The site on this putative metal-dependent protease of the PAD1/JAB1 superfamily, from Acidilobus, posed a problem of mixed chemistry. Leucine, valine and phenylalanine side chains from helices and a strand formed a nonpolar surface with charged residues around it. A binder had to cover the former while accommodating the latter.

Target sequence, possibly one domain of the protein: MKACEPLRLSRSLLEALSREASASGHEVVGFLLGVGCRALVVFPMENVASSSVEFLANPLDVVAAHNLAEALGLELIALYHSHPFGPAAPSSKDVEGMKWWPMTWLIVSAQGARAWRLAEGKAVEVPIELVA

Starting minibinder, 86 residues: NPIEEGIATVVEMIIFMMNLVIDQLEAGKISLKKGAELFEGLLRQAKRRKKAINAIPNPSEENKETLKEVEELIEFFESFIKEYGN

Modelled complex:
Amino acid sequence: MKACEPLRLSRSLLEALSREASASGHEVVGFLLGVGCRALVVFPMENVASSSVEFLANPLDVVAAHNLAEALGLELIALYHSHPFGPAAPSSKDVEGMKWWPMTWLIVSAQGARAWRLAEGKAVEVPIELVA
Amino acid sequence: NPIEEGIATVVEMIIFMMNLVIDQLEAGKISLKKGAELFEGLLRQAKRRKKAINAIPNPSEENKETLKEVEELIEFFESFIKEYGN
């Protein structure tokens, strides 16, 4: 998987993600699908974790996202999830997950959204560019 | 209402992706069986949104319209999968 940098998304898509995150008492998770690191659509996945402070995506949704992207000529350009009670920065569990999903991660909190990627075992912030 | 706005956003995503799959089917770029497989993923999304709408305690007319759209999507996906999914 290729890590998008910068991550390009519309204000309306970012607002939709913020609304999804605000409406849940649990972490939400999904993919951003698009072309050329520009997000076109949000693909939410069911969070099957038993805890409000972690996420585990339903593997059927992960497979569906990959299959749709491949068939439609779209890319999985970012993994997103929310921190309902924490900052828009990766936890140690998030950093471990980035080793398995070495792509851009968008983290959405009450204070806003920030994007990250793994570089040499450490989380490094990725610029977000707002597009039309 | 963030919950209701989130539902509408996902319904728009389902329709967008469905239309792209139909385009690929019409162009002969994917098989009917592959199309059915892709619609299984969209069907799960639609069913979750139906459940979310049905959980709204005093649904607006807009909520009822969205529910009807979601029910039509589910019927289409289930019919297609039944016909071509094997």
């Amino acid at each position: 998987m290729k890590a998008c940098e910068p991550l390009r998304l519309s204000r309306s898509l970012l607002e939709a993600l913020s609304r999804e995150a605000s409406a849940s008492g649990h972490e939400v998770v999904g993919f951003l699908l698009g072309v050329g690191c520009r997000a076109l659509v949000v693909f939410p996945m069911e969070n099957v974790a038993s805890s409000s402070v972690e996420f585990l995506a339903n593997p059927l949704d992960v497979v569906a996202a990959h299959n749709l992207a491949e068939a439609l000529g779209l890319e999985l350009i970012a993994l997103y999830h929310s921190h309902p009670f924490g900052p828009a920065a990766p936890s140690s569990k998030d950093v471990e997950g980035m080793k398995w999903w070495p792509m851009t991660w968008l983290i959405v909190s009450a204070q806003g959204a920030r994007a990250w990627r793994l570089a040499e075992g450490k989380a490094v912030e990725v610029p977000i560019e707002l597009v039309a | 209402n963030p919950i209701e706005e989130g539902i509408a956003t996902v319904v728009e995503m389902i329709i967008f992706m469905m239309n792209l799959v139909i385009d690929q089917l019409e162009a002969g770029k994917i098989s009917l069986k592959k199309g059915a497989e892709l619609f299984e993923g969209l069907l799960r999304q639609a069913k979750r949104r139906k459940k979310a709408i049905n959980a709204i305690p005093n649904p607006s007319e807009e909520n009822k319209e969205t529910l009807k759209e979601v029910e039509e999507l589910i019927e289409f996906f289930e019919s297609f999968i039944k016909e071509y999914g094997n």

All structures and binding effects described here came from computation, not from experiment.

The binder's first helix lay across target Val41, Phe43, Pro44, Leu68 and Leu72, and its second helix reached target Glu46 and Asp61. Each step was compared with the incumbent, the best design up to that point. Below, target residues are marked as such, and all others belong to the binder.

## Step 1: Leu20Phe

Leu20, in the first helix, rested against target Leu72. Replacing it with phenylalanine was computed to be strongly unfavorable, and the starting design remained the incumbent. The ring still reached target Leu72, but Met17 lost that residue and Met13 traded target Phe43 for Val42. The larger side chain probably disturbed its neighbors' fit.

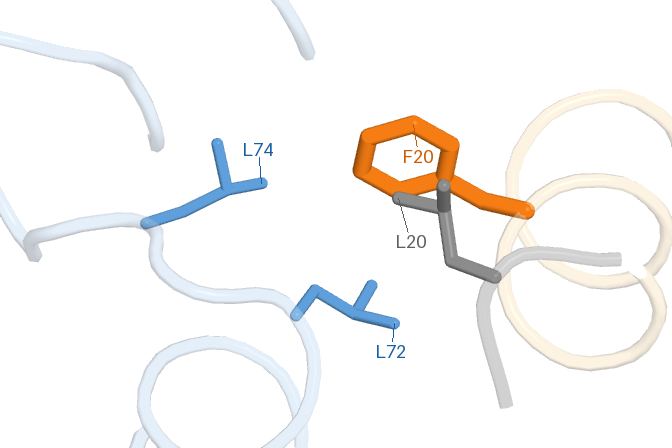
Binder Leu20Phe near target Leu72 and Leu74, with the old side chain gray, the new one orange and target residues blue. The close-ups each come from a single predicted structure, whose polar contacts are dashed; the text counts only contacts that most of the models share.

## Step 2: Gln24Tyr and Gln45Ala

Gln24, in the first helix, grazed target Ala71 and Leu72. Gln45, in the second, lay on target Phe43 and hydrogen-bonded to the backbone of target Pro44. Predicted binding was greatly reduced, and the pair was dropped. Tyr24 met target Leu72 and hydrogen-bonded to its backbone, but Ala45 had no lasting contact and the binder shifted. Uncovering target Phe43 may have been costly, although the two effects could not be separated.

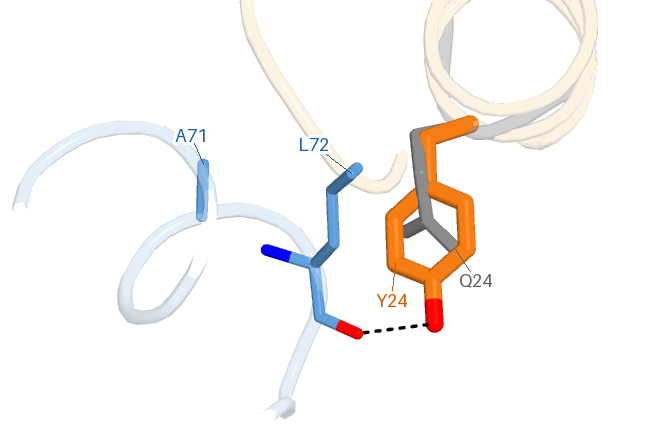
Binder Gln24Tyr near target Ala71 and Leu72, with the old binder superimposed on the new pose.

## Step 3: Gln24Lys and Pro57Lys

Gln24 only skimmed target Ala71 and Leu72, while Pro57 sat in a loop without a regular target partner. The two lysines were predicted to be advantageous, and this design became the incumbent. Lys24 settled against target Leu72, plausibly using its methylene chain while leaving its charge in water. Lys57 formed no stable contact, but an indirect contribution remained possible, so neither substitution could take sole credit.

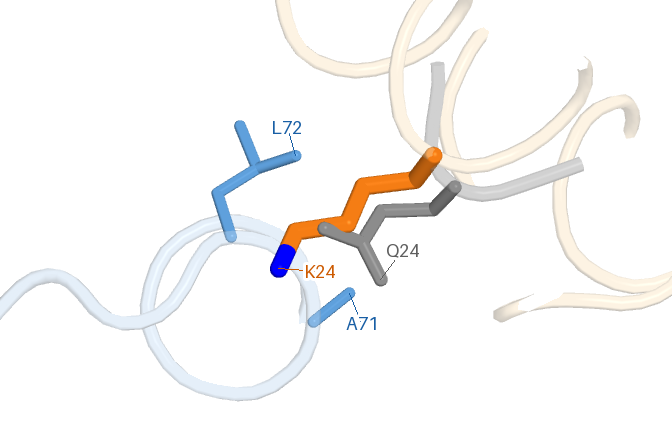
Binder Gln24Lys near target Ala71 and Leu72.

## Step 4: Gln45Tyr

In the incumbent, Gln45 touched target Phe43 and Pro44 and hydrogen-bonded to the proline's backbone. With tyrosine there, predicted binding was essentially unchanged, so glutamine stayed. Tyr45 preserved these interactions and also reached target Asp61, while Val10 lost target Pro44. The position evidently had room for a ring, with no net benefit.

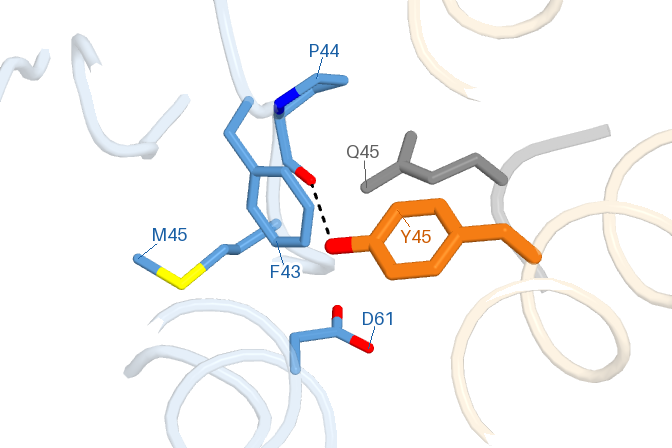
Binder Gln45Tyr with target Phe43, Pro44, Met45 and Asp61.

## Step 5: Leu38Phe

Leu38, in the second helix, nestled against target Asn67, Leu68 and Ala71. Phenylalanine was predicted to be severely damaging and was not kept. It touched the same residues, but the binder moved, separating Met13 from target Val41 and Val21 from target Leu72 as other contacts formed. The ring was probably too bulky for this close approach between helices.

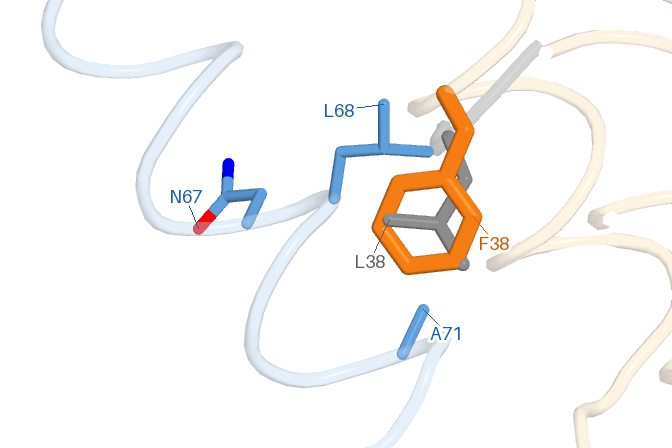
Binder Leu38Phe beside target Asn67, Leu68 and Ala71.

## Step 6: Met17Arg and Arg48Gly

Met17, in the first helix, contacted target Leu68 and Leu72. Arg48, in the second, leaned on target Glu46 and formed a salt bridge with target Asp61. The combination was predicted to be tolerated, but without a gain it did not replace the incumbent.

Arg17 lay along target Val41, Phe43 and Leu68, presumably through its hydrocarbon stem, and Gly48 held no contact. The binder also shifted, bringing Thr9, Val10 and Met13 to target Arg19, Glu20 and Ala16, respectively. These changes may have offset the missing salt bridge.

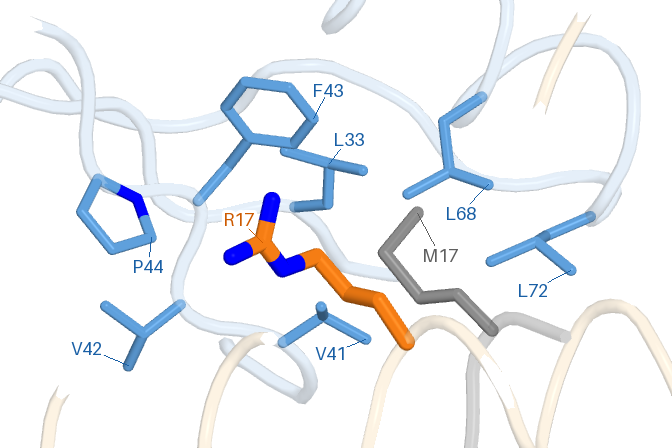
Binder Met17Arg amid target residues including Val41, Phe43, Leu68 and Leu72.

## Step 7: Met13Phe and Lys24Ile

Within the first helix, Met13 touched target Val41 and Lys24 touched target Leu72. Together the substitutions were computed to be highly unfavorable, and both were discarded. Phe13 reached target Ala16, Val42 and Pro44, and Ile24 reached target Ala71 and Leu72. However, the pose changed, and Val21, Leu42 and Gln45 parted from target Leu72, Leu68 and Phe43, respectively. Either stiffer side chain may have gained local contact at the expense of the wider interface.

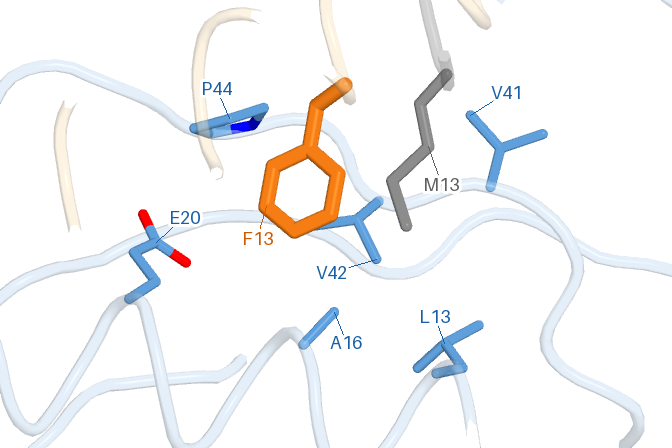
Binder Met13Phe with nearby target residues including Ala16, Val41, Val42 and Pro44.

## Step 8: Pro2Ala

Pro2, at the start of the first helix, had no persistent contact with the target. Alanine left predicted binding about where it was, and the incumbent stood. Ala2 brushed target Arg19, Ser22 and Ala23, probably too lightly to matter.

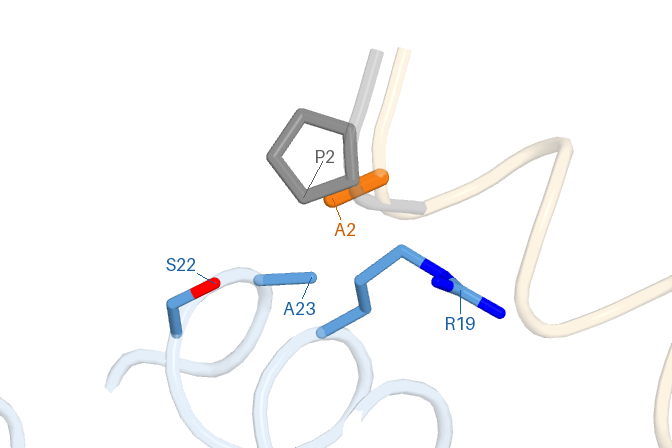
Binder Pro2Ala near target Arg19, Ser22 and Ala23.

## Step 9: Pro2Asn and Ile3Glu

Neither Pro2 nor Ile3 engaged the target consistently in the incumbent. The polar pair was computed to be neutral and was not carried forward. Asn2 and Glu3 also found no regular partner, suggesting that this end of the helix contributed little.

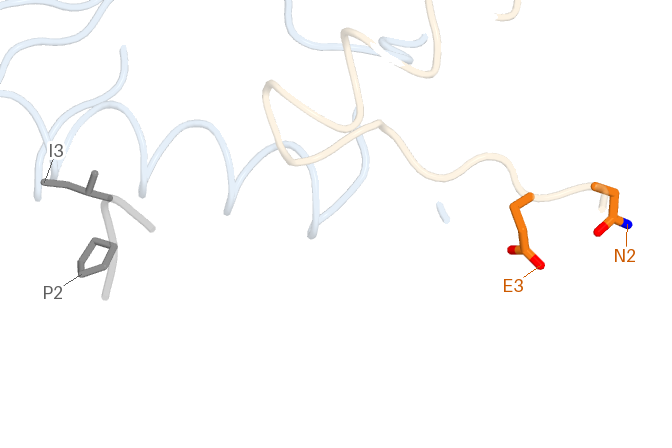
Binder Pro2Asn and Ile3Glu, with the old binder overlaid on the new pose and no target residue near enough to draw.

## Step 10: Ile3Glu and Met17Leu

Ile3 lacked a stable partner, whereas Met17 lay against target Leu68 and Leu72. Predicted binding was effectively unchanged, and so was the incumbent. Glu3 just reached target Ala23, Leu17 turned to target Val41 and Phe43, and Leu42 lost target Leu68. Leucine seemed to exchange one set of nonpolar contacts for a comparable one.

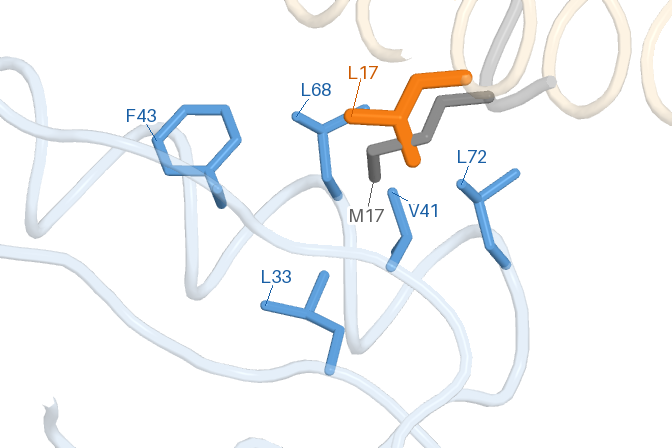
Binder Met17Leu among target Leu33, Val41, Phe43, Leu68 and Leu72.

## Step 11: Gln45Met

Gln45 covered target Phe43 and Pro44, with a hydrogen bond to the latter's backbone. Methionine was computed to be favorable, and the design became the new incumbent. Met45 kept both partners without the hydrogen bond. A flexible, nonpolar chain likely suited the two rings and cost less to remove from water than an amide.

The binder also shifted. Thr9, Val10 and Met13 gained target Arg19, Glu20 and Ala16, respectively, while contacts from Val10 to target Pro44, Met13 to target Val41 and Val21 to target Leu72 lapsed. A similar rearrangement had accompanied step 6, so movement alone probably did not explain the gain.

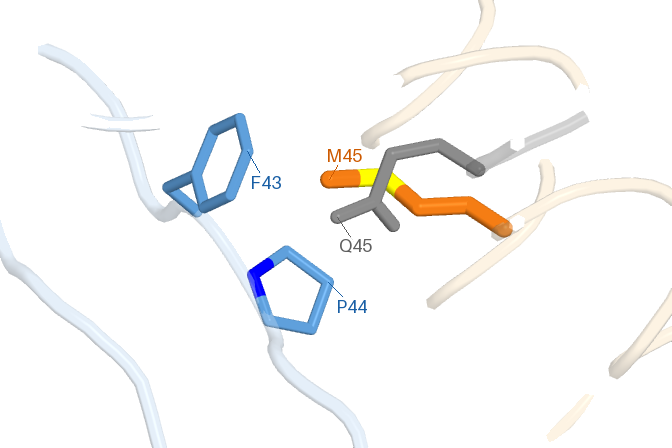
Binder Gln45Met against target Phe43 and Pro44.

## Step 12: Ile3Val and Phe16Leu

In the new incumbent's first helix, Ile3 skimmed target Ala23, and Phe16 lightly touched target Leu40 and Val41. The smaller residues were predicted to be tolerated but brought no advantage and were not adopted. Val3 still grazed target Ala23, and Leu16 grazed only target Leu40. Both positions appeared peripheral.

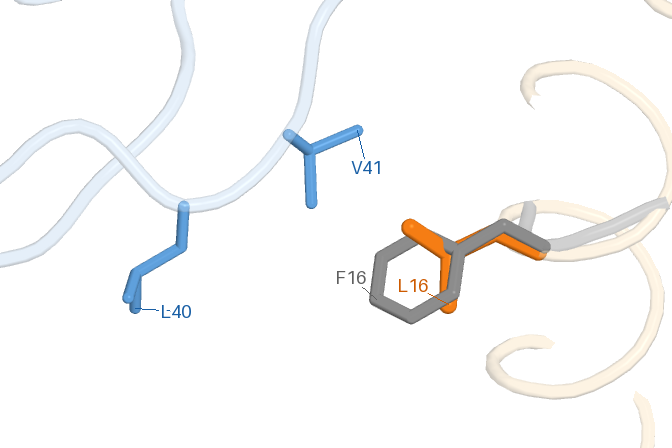
Binder Phe16Leu near target Leu40 and Val41.

## Step 13: Ile3Ser and Met45Thr

Ile3 had only a glancing contact with target Ala23, while Met45 spanned target Phe43 and Pro44. Predicted binding was reduced, and the incumbent was retained. Ser3 kept the faint contact, but Thr45 reached only target Pro44, and the first helix gave up its contacts with target Ala16, Arg19 and Glu20. Because other changes at position 3 had seemed harmless, threonine's short reach was the likelier cause, though it was not tested alone.

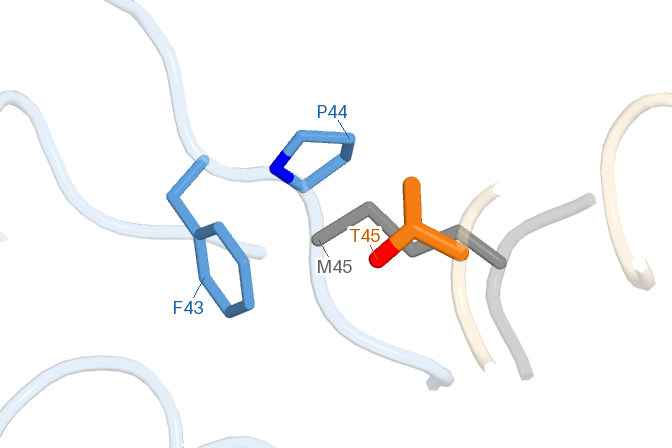
Binder Met45Thr beside target Phe43 and Pro44.

## Step 14: Arg48His

Arg48 now formed salt bridges with both target Glu46 and Asp61. Histidine was predicted to be very damaging, so arginine stayed. His48 touched both acids and hydrogen-bonded to target Asp61, but formed no salt bridge, and the first helix slipped off target Ala16, Arg19 and Glu20. A mostly neutral ring may have screened the carboxylates from water without balancing their charge. Glycine, tolerated alongside Met17Arg in step 6, would have left them exposed.

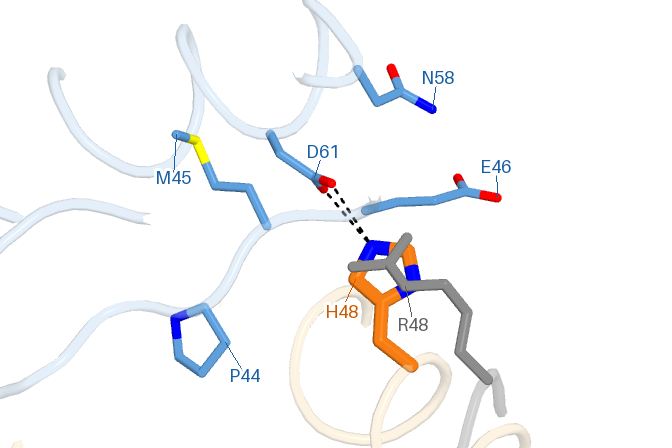
Binder Arg48His with nearby target residues including Glu46, Asn58 and Asp61.

## Step 15: Arg44Lys and Arg48Gln

Arg44, in the second helix, rested on target Leu60, hydrogen-bonded to its backbone and paired with target Asp61. Arg48 bridged target Glu46 and Asp61. Changing both was computed to be strongly unfavorable, and the variant was set aside. Its position on the target could not be modelled reliably, so no new contacts could be assigned. Losing both guanidinium groups may have weakened the polar anchor, but neither substitution was isolated.

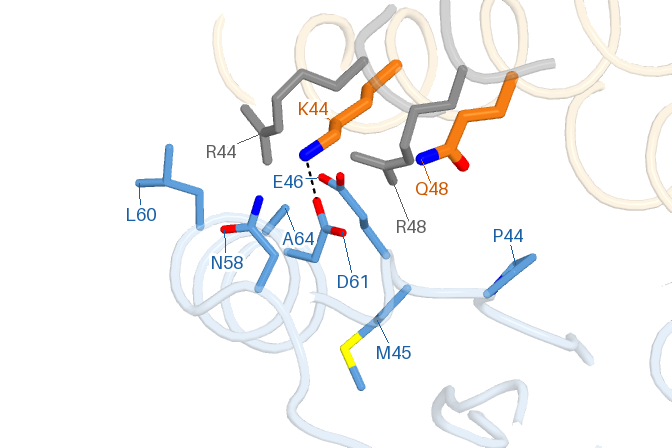
Binder Arg44Lys and Arg48Gln with target residues including Glu46, Leu60 and Asp61.

## Step 16: Met17Asp

Met17 in this incumbent lay across target Val41, Phe43 and Leu68. With aspartate, predicted binding was sharply reduced, and methionine was kept. Asp17 retained only target Leu68. Its short side chain probably held a charge against the nonpolar surface, whereas the longer arginine of step 6 could offer hydrocarbon and carry its charge farther out.

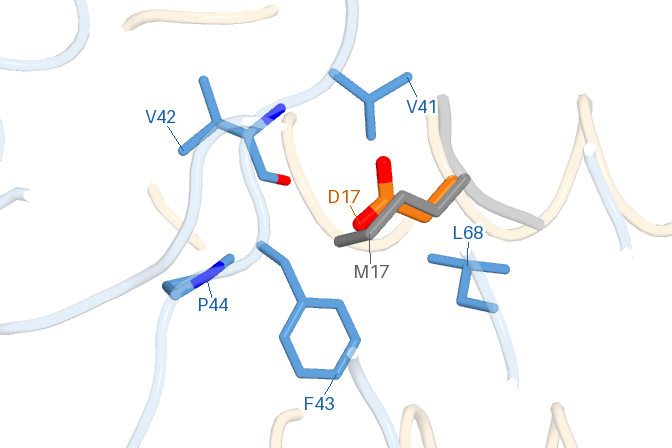
Binder Met17Asp near target Val41, Val42, Phe43, Pro44 and Leu68.

## Step 17: Leu20Asn

Leu20 still sat against target Leu72. Asparagine was predicted to be highly damaging and was rejected. Asn20 remained beside target Leu72, but the first helix's contacts rearranged, with Thr9 leaving target Arg19 and Met13 leaving target Ala16 and Pro44. Taken with step 1, this suggested a need for both leucine's size and its nonpolar character.

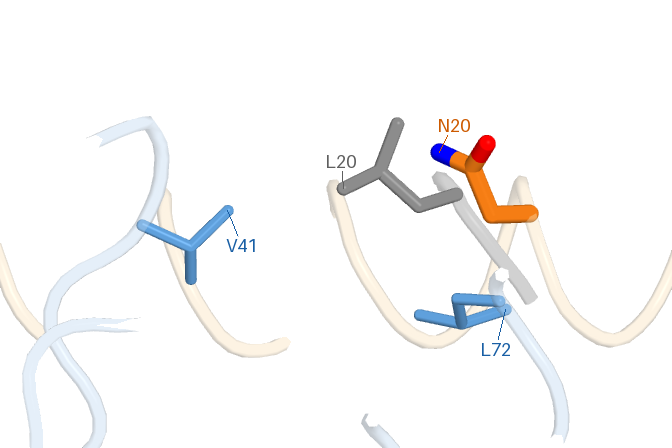
Binder Leu20Asn near target Val41 and Leu72.

## The resulting design

The best design overall came from step 11 and carried Gln24Lys, Pro57Lys and Gln45Met. Its predicted binding was improved over the start, and its interface was modelled with confidence.

Final sequence: NPIEEGIATVVEMIIFMMNLVIDKLEAGKISLKKGAELFEGLLRMAKRRKKAINAIKNPSEENKETLKEVEELIEFFESFIKEYGN

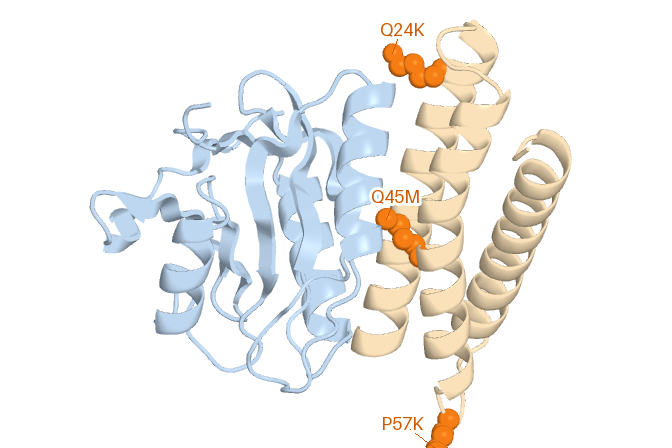
The final complex, with the target pale blue, the binder pale orange and side chains differing from the start shown as orange spheres.

## What the target favored

The predictions favored aliphatic side chains of fitting size on the nonpolar surface: Leu20 against target Leu72, and Leu38 against target Asn67, Leu68 and Ala71. Position 17 needed hydrocarbon to lay over target Val41, Phe43 and Leu68, and methionine did best at position 45, over target Phe43 and Pro44. Met13 and Lys24 were also preferred, though only on evidence from paired substitutions.

At the acidic edge, the models favored keeping Arg44 and Arg48 beside target Asp61 and Glu46. Thr9 and Val10 extended the interface to target Ala16, Arg19 and Glu20, but were never varied. Positions 2, 3 and 16 appeared permissive.

The predictions argued against phenylalanine at 20 or 38, asparagine at 20, aspartate at 17, histidine at 48 and probably short side chains at 45. Added bulk or an extra hydrogen bond was not enough to improve predicted binding, which seemed to depend on how well the two helices fitted as a whole.